Target, nucleoside diphosphate kinase: MICLILSVFAQIFKSGWTGVNERTFIAVKPDGVQRKLVGEIVHRFEKKGFKLVGLKLIKASEDLLREHYWDLRSKPFFSGLITYMSSGPVVAMVWQGLGVVKTARQMLGETNPANSLPGTIRGDYCVEVGRNIIHGSDSVESAQKEISLWFRHNELQRWEHSGGRWIYN

Starting minibinder, 79 residues: MSYIEELEEELEMDEEMLEFQRRVVELLDRDGSASPARKALWRRLYEEYKADVAEFRREVAILKRKEAARERRERRHHQ

Predicted complex (target, then binder):
Amino acid sequence: MICLILSVFAQIFKSGWTGVNERTFIAVKPDGVQRKLVGEIVHRFEKKGFKLVGLKLIKASEDLLREHYWDLRSKPFFSGLITYMSSGPVVAMVWQGLGVVKTARQMLGETNPANSLPGTIRGDYCVEVGRNIIHGSDSVESAQKEISLWFRHNELQRWEHSGGRWIYN
Amino acid sequence: MSYIEELEEELEMDEEMLEFQRRVVELLDRDGSASPARKALWRRLYEEYKADVAEFRREVAILKRKEAARERRERRHHQ
């Protein structure tokens, strides 16, 4: 009864997006950019051992942002969210490494900074939910969508991380 | 893993991304409520990514041919 499911899962599990090749999308929001937190955030991801694959400073179009936040389109705050996110440039990033989607979200802390532990990005730098400085993909599938939405293929860099043998065995 | 094998893994990731975008375009084309702006956005993303991956695929093919030619030259040298 699950043979068709196994064939789909086999295709999914043959994905190059697993293991050390897993990727996530991270965006430093307009408040994070204005507060000069880009360097700190990049530093934390580099110290964790994740590989930077893409990085750019852009002012996102409303069409891009409506698609990015599509799942929130029925929420009363949606139009305000789009207006805010398009009000200034963001730093869009792609990070790669083992378990990066889950680990990045742990590094960010809770969506509401009041619930975020010290040591997380939001716990260390944020006080209110409307100014929580950073976005991170919540799943590998969401990461795939978000990377495809924000980055052209030629904006994602192929490079060898010579330190990889000191991070993975 | 050889450099060529690493590039082939990258190409596999790119092909999966391209297939994902193709499925999004197909889904939106069938969705009667999808706006023209939304359809146009994903169509553009797909076509741009498709072109970029095609260029990378050609680059990988060229490198594989150069490697094969080098290996043939080295075999003749040792004969």
């Amino acid at each position: 009864m699950i043979c068709l499911i196994l064939s789909v899962f086999a295709q999914i599990f043959k994905s190059g997006w697993t293991g050390v090749n897993e990727r996530t999308f991270i965006a430093v929001k307009p408040d994070g950019v204005q507060r000069k937190l880009v360097g700190e955030i990049v530093h934390r991801f580099e110290k964790k051992g994740f590989k930077l694959v893409g990085l750019k400073l852009i002012k996102a179009s409303e069409d891009l942002l409506r698609e990015h936040y599509w799942d929130l389109r029925s929420k009363p705050f949606f139009s305000g969210l789009i207006t805010y996110m398009s009000s200034g440039p963001v730093v869009a990033m792609v990070w790669q490494g083992l378990g990066v989607v889950k680990t990045a979200r742990q590094m960010l802390g809770e969506t509401n900074p009041a619930n975020s532990l010290p040591g997380t990005i939001r716990g260390d730098y944020c006080v209110e939910v409307g100014r929580n400085i950073i976005h991170g993909s919540d799943s590998v599938e969401s990461a795939q969508k978000e990377i495809s939405l924000w980055f052209r293929h030629n904006e994602l860099q192929r490079w060898e991380h010579s330190g990889g043998r000191w991070i993975y065995n | 893993m050889s450099y060529i094998e690493e590039l082939e893994e990258e190409l596999e990731m790119d092909e999966e991304m391209l297939e994902f975008q193709r499925r999004v375009v197909e889904l939106l084309d069938r969705d009667g409520s999808a706006s023209p702006a939304r359809k146009a956005l994903w169509r553009r993303l797909y076509e741009e990514y498709k072109a970029d991956v095609a260029e990378f695929r050609r680059e990988v093919a060229i490198l594989k041919r150069k490697e094969a030619a080098r290996e043939r030259r080295e075999r003749r040298h040792h004969q």

The binder lays two helices against the target. Helix 1 runs past target G16, W17, N21 and R23 and along the helical stretch bearing Q144, K145 and S148. Helix 2 reaches from target E67 and W70, across L149, to R152, H153 and R158. All structures here are computed, and every effect on binding comes from a calculated score of the interface rather than from an experiment. Each trial alters the working design, the best one so far, and swaps always refer to binder residues.

## Trial 1: positions 42 and 52

W42->Y and D52->H are made together. W42 hydrogen-bonds to target E67 and rests against K145, while D52 forms a salt bridge with target R152 and touches H153. The result is far less likely to bind, by the model. Y42 keeps E67 but loses K145, and H52 trades the salt bridge for a hydrogen bond to H153. Helix 1 also loses packing on target S148, so the pair may disturb how the binder sits.

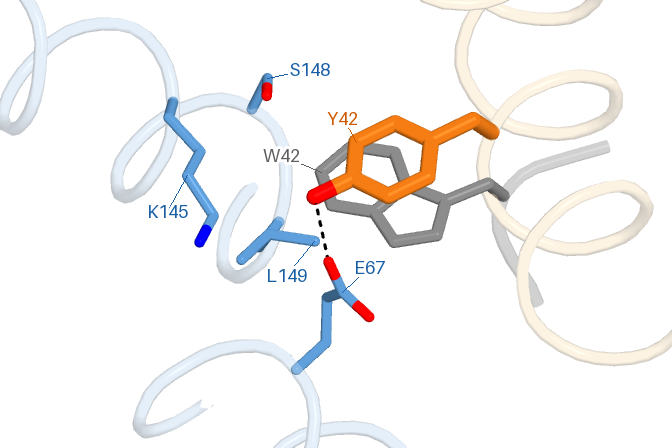
W42->Y near target E67, K145, S148 and L149, with the old side chain gray, the new one orange and target residues blue. Only one of the repeated predictions is pictured each time, with dashes for its possible hydrogen bonds; a bond that most other predictions lack is treated as absent in the text.

## Trial 2: positions 41 and 48

L41->N replaces a leucine lying against target E67, and E48->F a glutamate that only grazes target R152. The pair is predicted to be harmful. F48 settles against R152, but N41 has no lasting contact. The shorter, polar asparagine may cover this edge poorly, though either swap could be responsible.

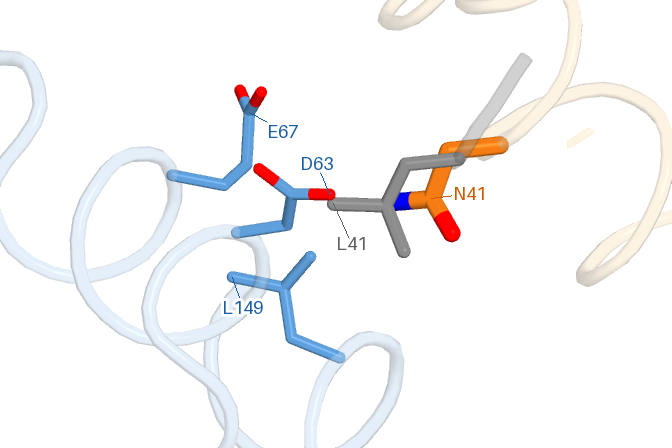
L41->N near target D63, E67 and L149.

## Trial 3: position 48

E48->D shortens the same acid at the fringe of target R152. The score is essentially unmoved. D48 now leans on R152, a contact that seems to add little, and the starting sequence remains the working design.

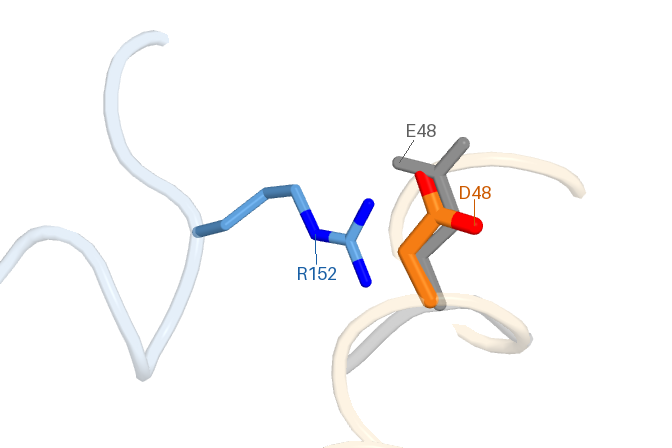
E48->D beside target R152.

## Trial 4: positions 45 and 49

L45->F alters the residue against target L149, and Y49->F the one against target H153. Together they are expected to reduce affinity sharply. Both phenylalanines keep those partners, but binder Q21 loses target S148 and binder V53 loses H153. Extra bulk at 45 could shift the helices, although the missing hydroxyl at 49 may also matter.

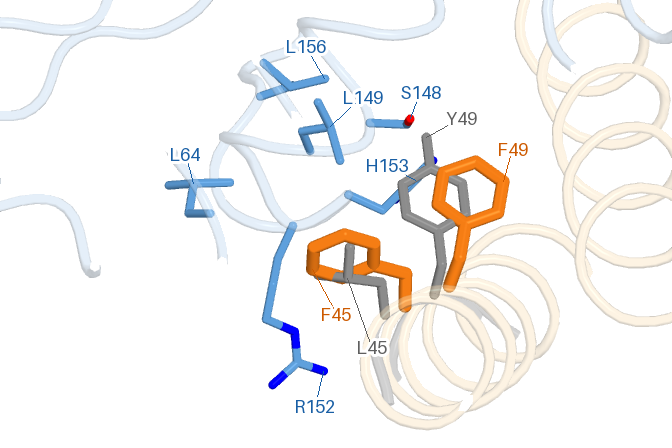
L45->F and Y49->F among target L64, S148, L149, R152, H153 and L156.

## Trial 5: position 52

D52->G removes the side chain that pairs with target R152 and touches H153. The variant is superior by the score and becomes the working design. G52 hardly meets H153, but elsewhere binder Q21 gains a hydrogen bond to target S148, W42 reaches that same serine, and the M13 backbone bonds to target W17. Although some other packing is lost, the freed space may let the binder seat better, outweighing the salt bridge.

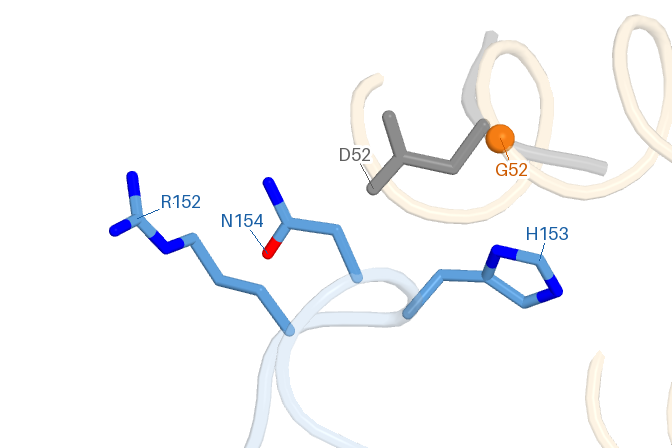
D52->G near target R152, H153 and N154.

## Trial 6: position 17

M17->F puts a ring where methionine nestles among target W17, Q144, I147 and S148. This design is less likely to bind, by the model. F17 touches the same residues, but binder M13 loses its backbone bond to W17 and its contact with target R23. A broad, rigid ring may push this part of helix 1 out of place.

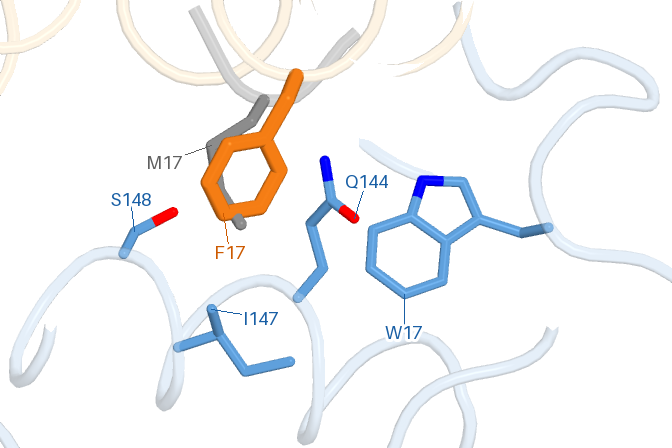
M17->F among target W17, Q144, I147 and S148.

## Trial 7: positions 16 and 20

E16->K reverses the charge of a residue that hydrogen-bonds to target S15 and touches W17. F20->M replaces a ring lying on target Q144 and K145. The combination is predicted to be harmless but no gain, and is set aside. K16 makes almost no contact, while M20 meets F9 and I12 near the target's N terminus. That new hydrophobic packing may offset the losses.

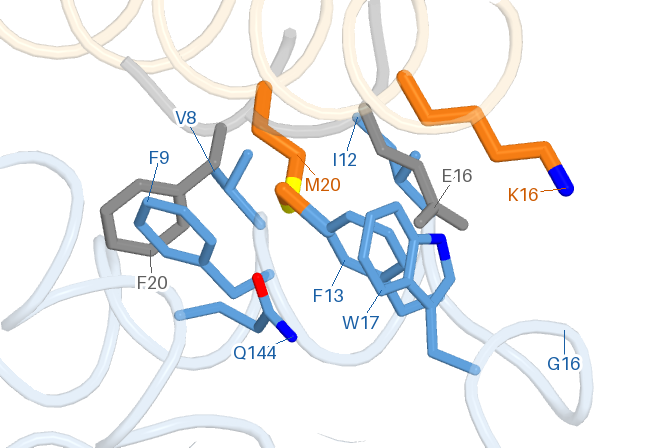
F20->M and E16->K near target V8, F9, I12, F13, G16, W17 and Q144.

## Trial 8: position 12

E12->M exchanges an acid that just brushes target G16 for a hydrophobic chain. Predicted affinity stays about the same. M12 finds no stable partner, so its nonpolar surface probably goes unused.

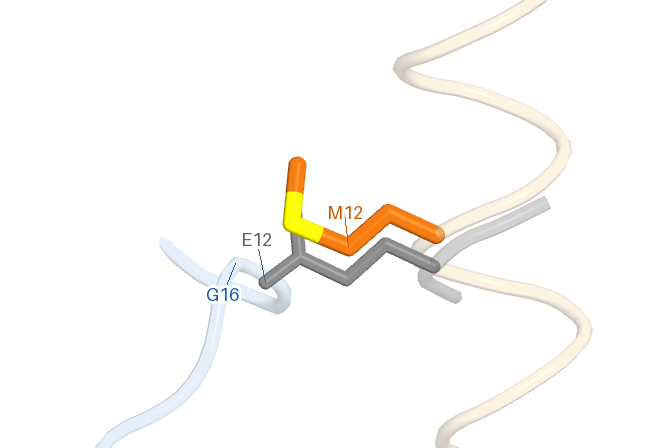
E12->M near target G16.

## Trial 9: position 12

E12->D keeps the charge and shortens the chain that skims target G16. The model finds binding about as likely as before. D12 also stays clear of the target, suggesting that this position lies outside the interface. Neither replacement is kept.

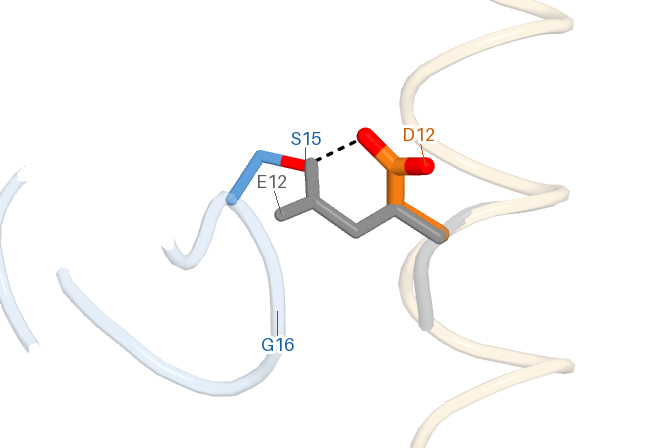
E12->D near target S15 and G16.

## Trial 10: positions 17 and 45

M17->L changes the residue among target W17, Q144, I147 and S148, and L45->I the one against target L149. The pair is expected to enhance affinity, and both swaps enter the working design. L17 retains only W17 and Q144, while I45 covers S148 as well as L149. Binder W42 also reaches L149, and E10 gains a salt bridge to target K51. Compact, branched side chains may fit this central surface more snugly, but neither swap can be credited alone.

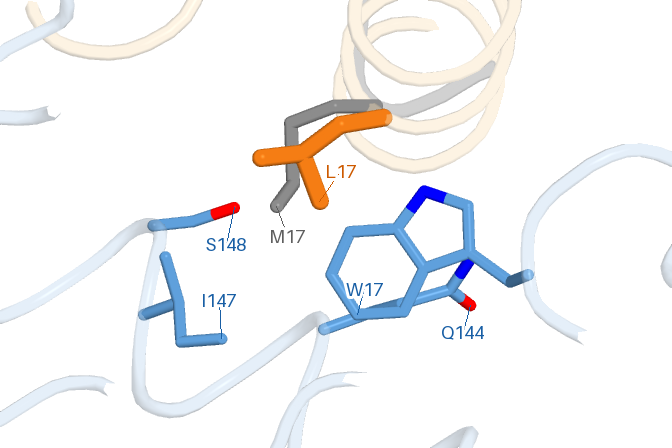
M17->L among target W17, Q144, I147 and S148.

## Trial 11: position 16

E16->D shortens an acid that hydrogen-bonds to target S15 and the G16 backbone and touches W17. By the score, the variant is level with the working design. D16 loses both bonds and scarcely reaches the target. Such bonds may be worth little where water can replace them.

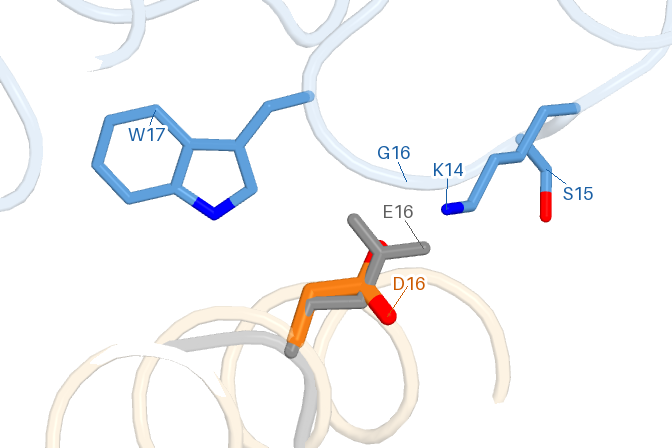
E16->D near target K14, S15, G16 and W17.

## Trial 12: position 20

F20->H places a polar ring where phenylalanine rests on target Q144 and K145. The swap is predicted to be neutral and is not adopted. H20 hydrogen-bonds to Q144 and lies against target F9 and I12, apparently a fair exchange for the original packing.

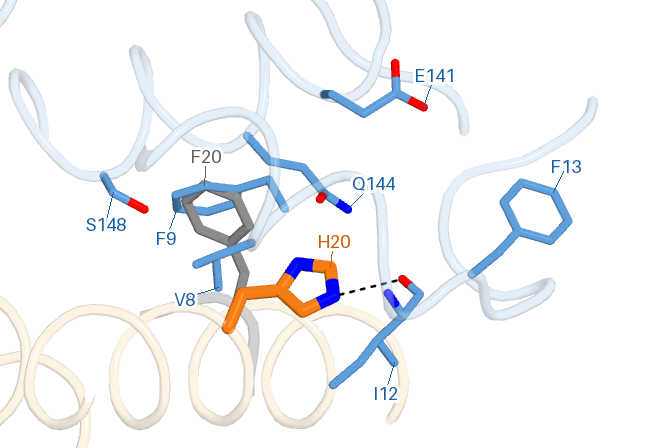
F20->H near target V8, F9, I12, F13, E141, Q144 and S148.

## Trial 13: position 20

F20->P again replaces the ring on target Q144 and K145. The variant is inferior by the score. P20 meets target F9 and I12, as methionine and histidine do, so that change of partners is an unlikely cause. Proline lacks the backbone NH that a helix needs and may distort helix 1, where binder E9, E10 and M13 all lose contacts.

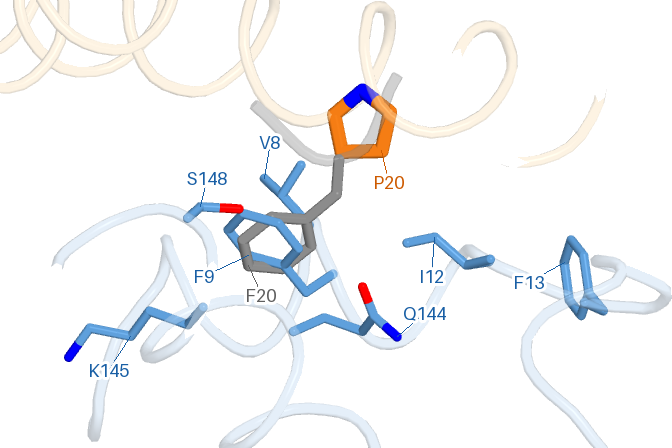
P20 from the swap F20->P, near target V8, F9, I12, F13, Q144, K145 and S148.

## Trial 14: positions 45 and 52

I45->T adds polarity against target S148 and L149, and G52->Y adds a ring where glycine barely meets target H153. The model makes this design much less likely to bind. T45 loses L149. Y52 hydrogen-bonds to target H153 and R158, yet binder E10 loses its salt bridges to target R23 and K51, pairing with R158 instead. Weaker hydrophobic packing at 45, crowding at 52, or both could explain the drop.

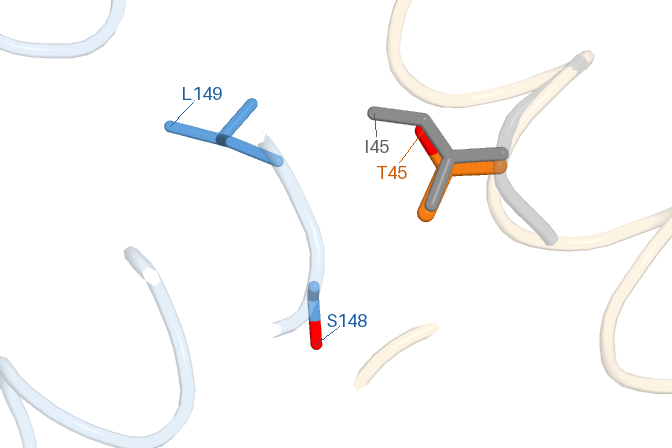
I45->T beside target S148 and L149.

## Trial 15: position 42

W42->Y is now made alone, replacing a tryptophan that hydrogen-bonds to target E67 and spans K145, S148 and L149. It is expected to reduce affinity. Y42 preserves the bond and the L149 contact and picks up target I5, but leaves K145 and S148. The larger indole probably bridges the two target helices better.

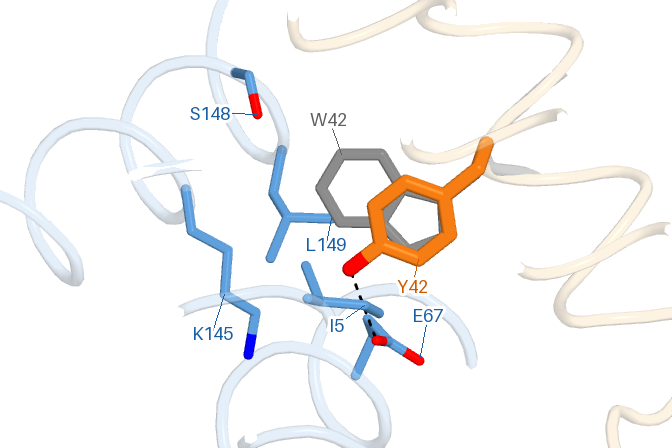
W42->Y near target I5, E67, K145, S148 and L149.

## Trial 16: positions 41 and 48

L41->R changes the residue against target E67. E48->D shortens one that now touches target R152 and bonds to the H153 backbone. The pair is predicted to be harmless, without improving the working design. R41 still lies along E67, perhaps because its long stem can stand in for leucine. D48 keeps its contacts and adds a salt bridge to R152, with no evident net benefit.

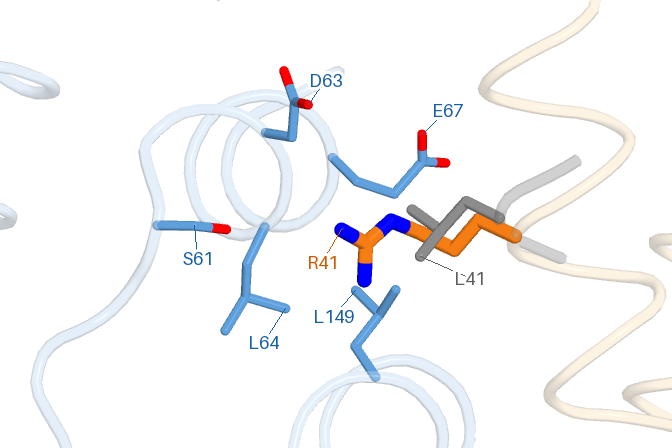
L41->R near target S61, D63, L64, E67 and L149.

## Trial 17: positions 13 and 27

M13->L alters a residue lying across target G16, W17, N21 and R23, while L27->A trims one with no regular target contact. The score hardly changes, and the pair is left out. L13 loses R23 but keeps the rest, including the backbone bond to W17, so leucine seems to fill this spot adequately. A27 remains off the interface.

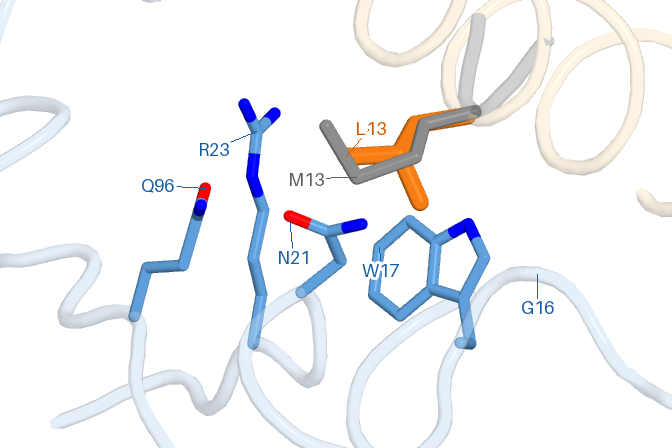
M13->L among target G16, W17, N21, R23 and Q96.

## Trial 18: positions 10 and 16

E10->D shortens the acid that pairs with target R23 and K51 and touches R158. E16->D shortens the one against target S15, G16 and W17. Little change in affinity is expected, and neither is retained. D10 loses both salt bridges but still touches R158, and D16 keeps only the bond to the G16 backbone. These polar contacts appear dispensable.

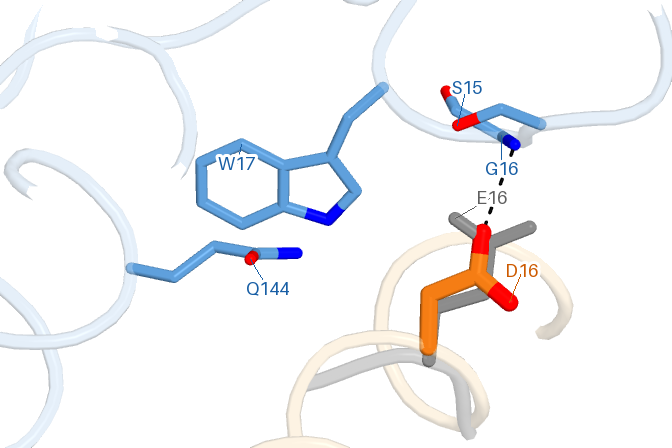
E16->D near target S15, G16, W17 and Q144.

## The final design

The best design overall comes from trial 10 and carries M17->L, L45->I and D52->G: MSYIEELEEELEMDEELLEFQRRVVELLDRDGSASPARKALWRRIYEEYKAGVAEFRREVAILKRKEAARERRERRHHQ

It is far superior to the starting sequence by the score, and the model is confident in its interface.

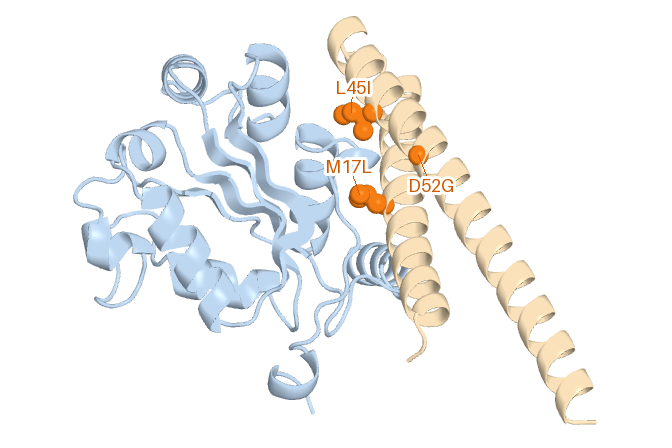
The final complex, with the target pale blue, the binder pale orange and side chains that differ from the start as orange spheres.

The predictions favor a closely fitted hydrophobic center. Binder position 42 suits tryptophan, which bonds to target E67 while covering K145, S148 and L149. Medium-sized aliphatic residues suit position 45, against target S148 and L149, and position 17, against target W17 and Q144, with isoleucine and leucine the best pair tried. Position 13 accepts methionine or leucine, and position 52 does best as glycine, leaving room beside target H153.

The edges are more forgiving. Position 20 takes phenylalanine, histidine or methionine, position 41 seems to need only a chain that reaches target E67, and the acids at 10, 12, 16 and 48 can be shortened with little predicted effect. The predictions argue against phenylalanine at 17, proline at 20 and tyrosine at 42. On the weaker evidence of paired swaps, they also discourage phenylalanine or threonine at 45 and rings at 52. For this target, they favor a good fit at the center over extra salt bridges at the rim.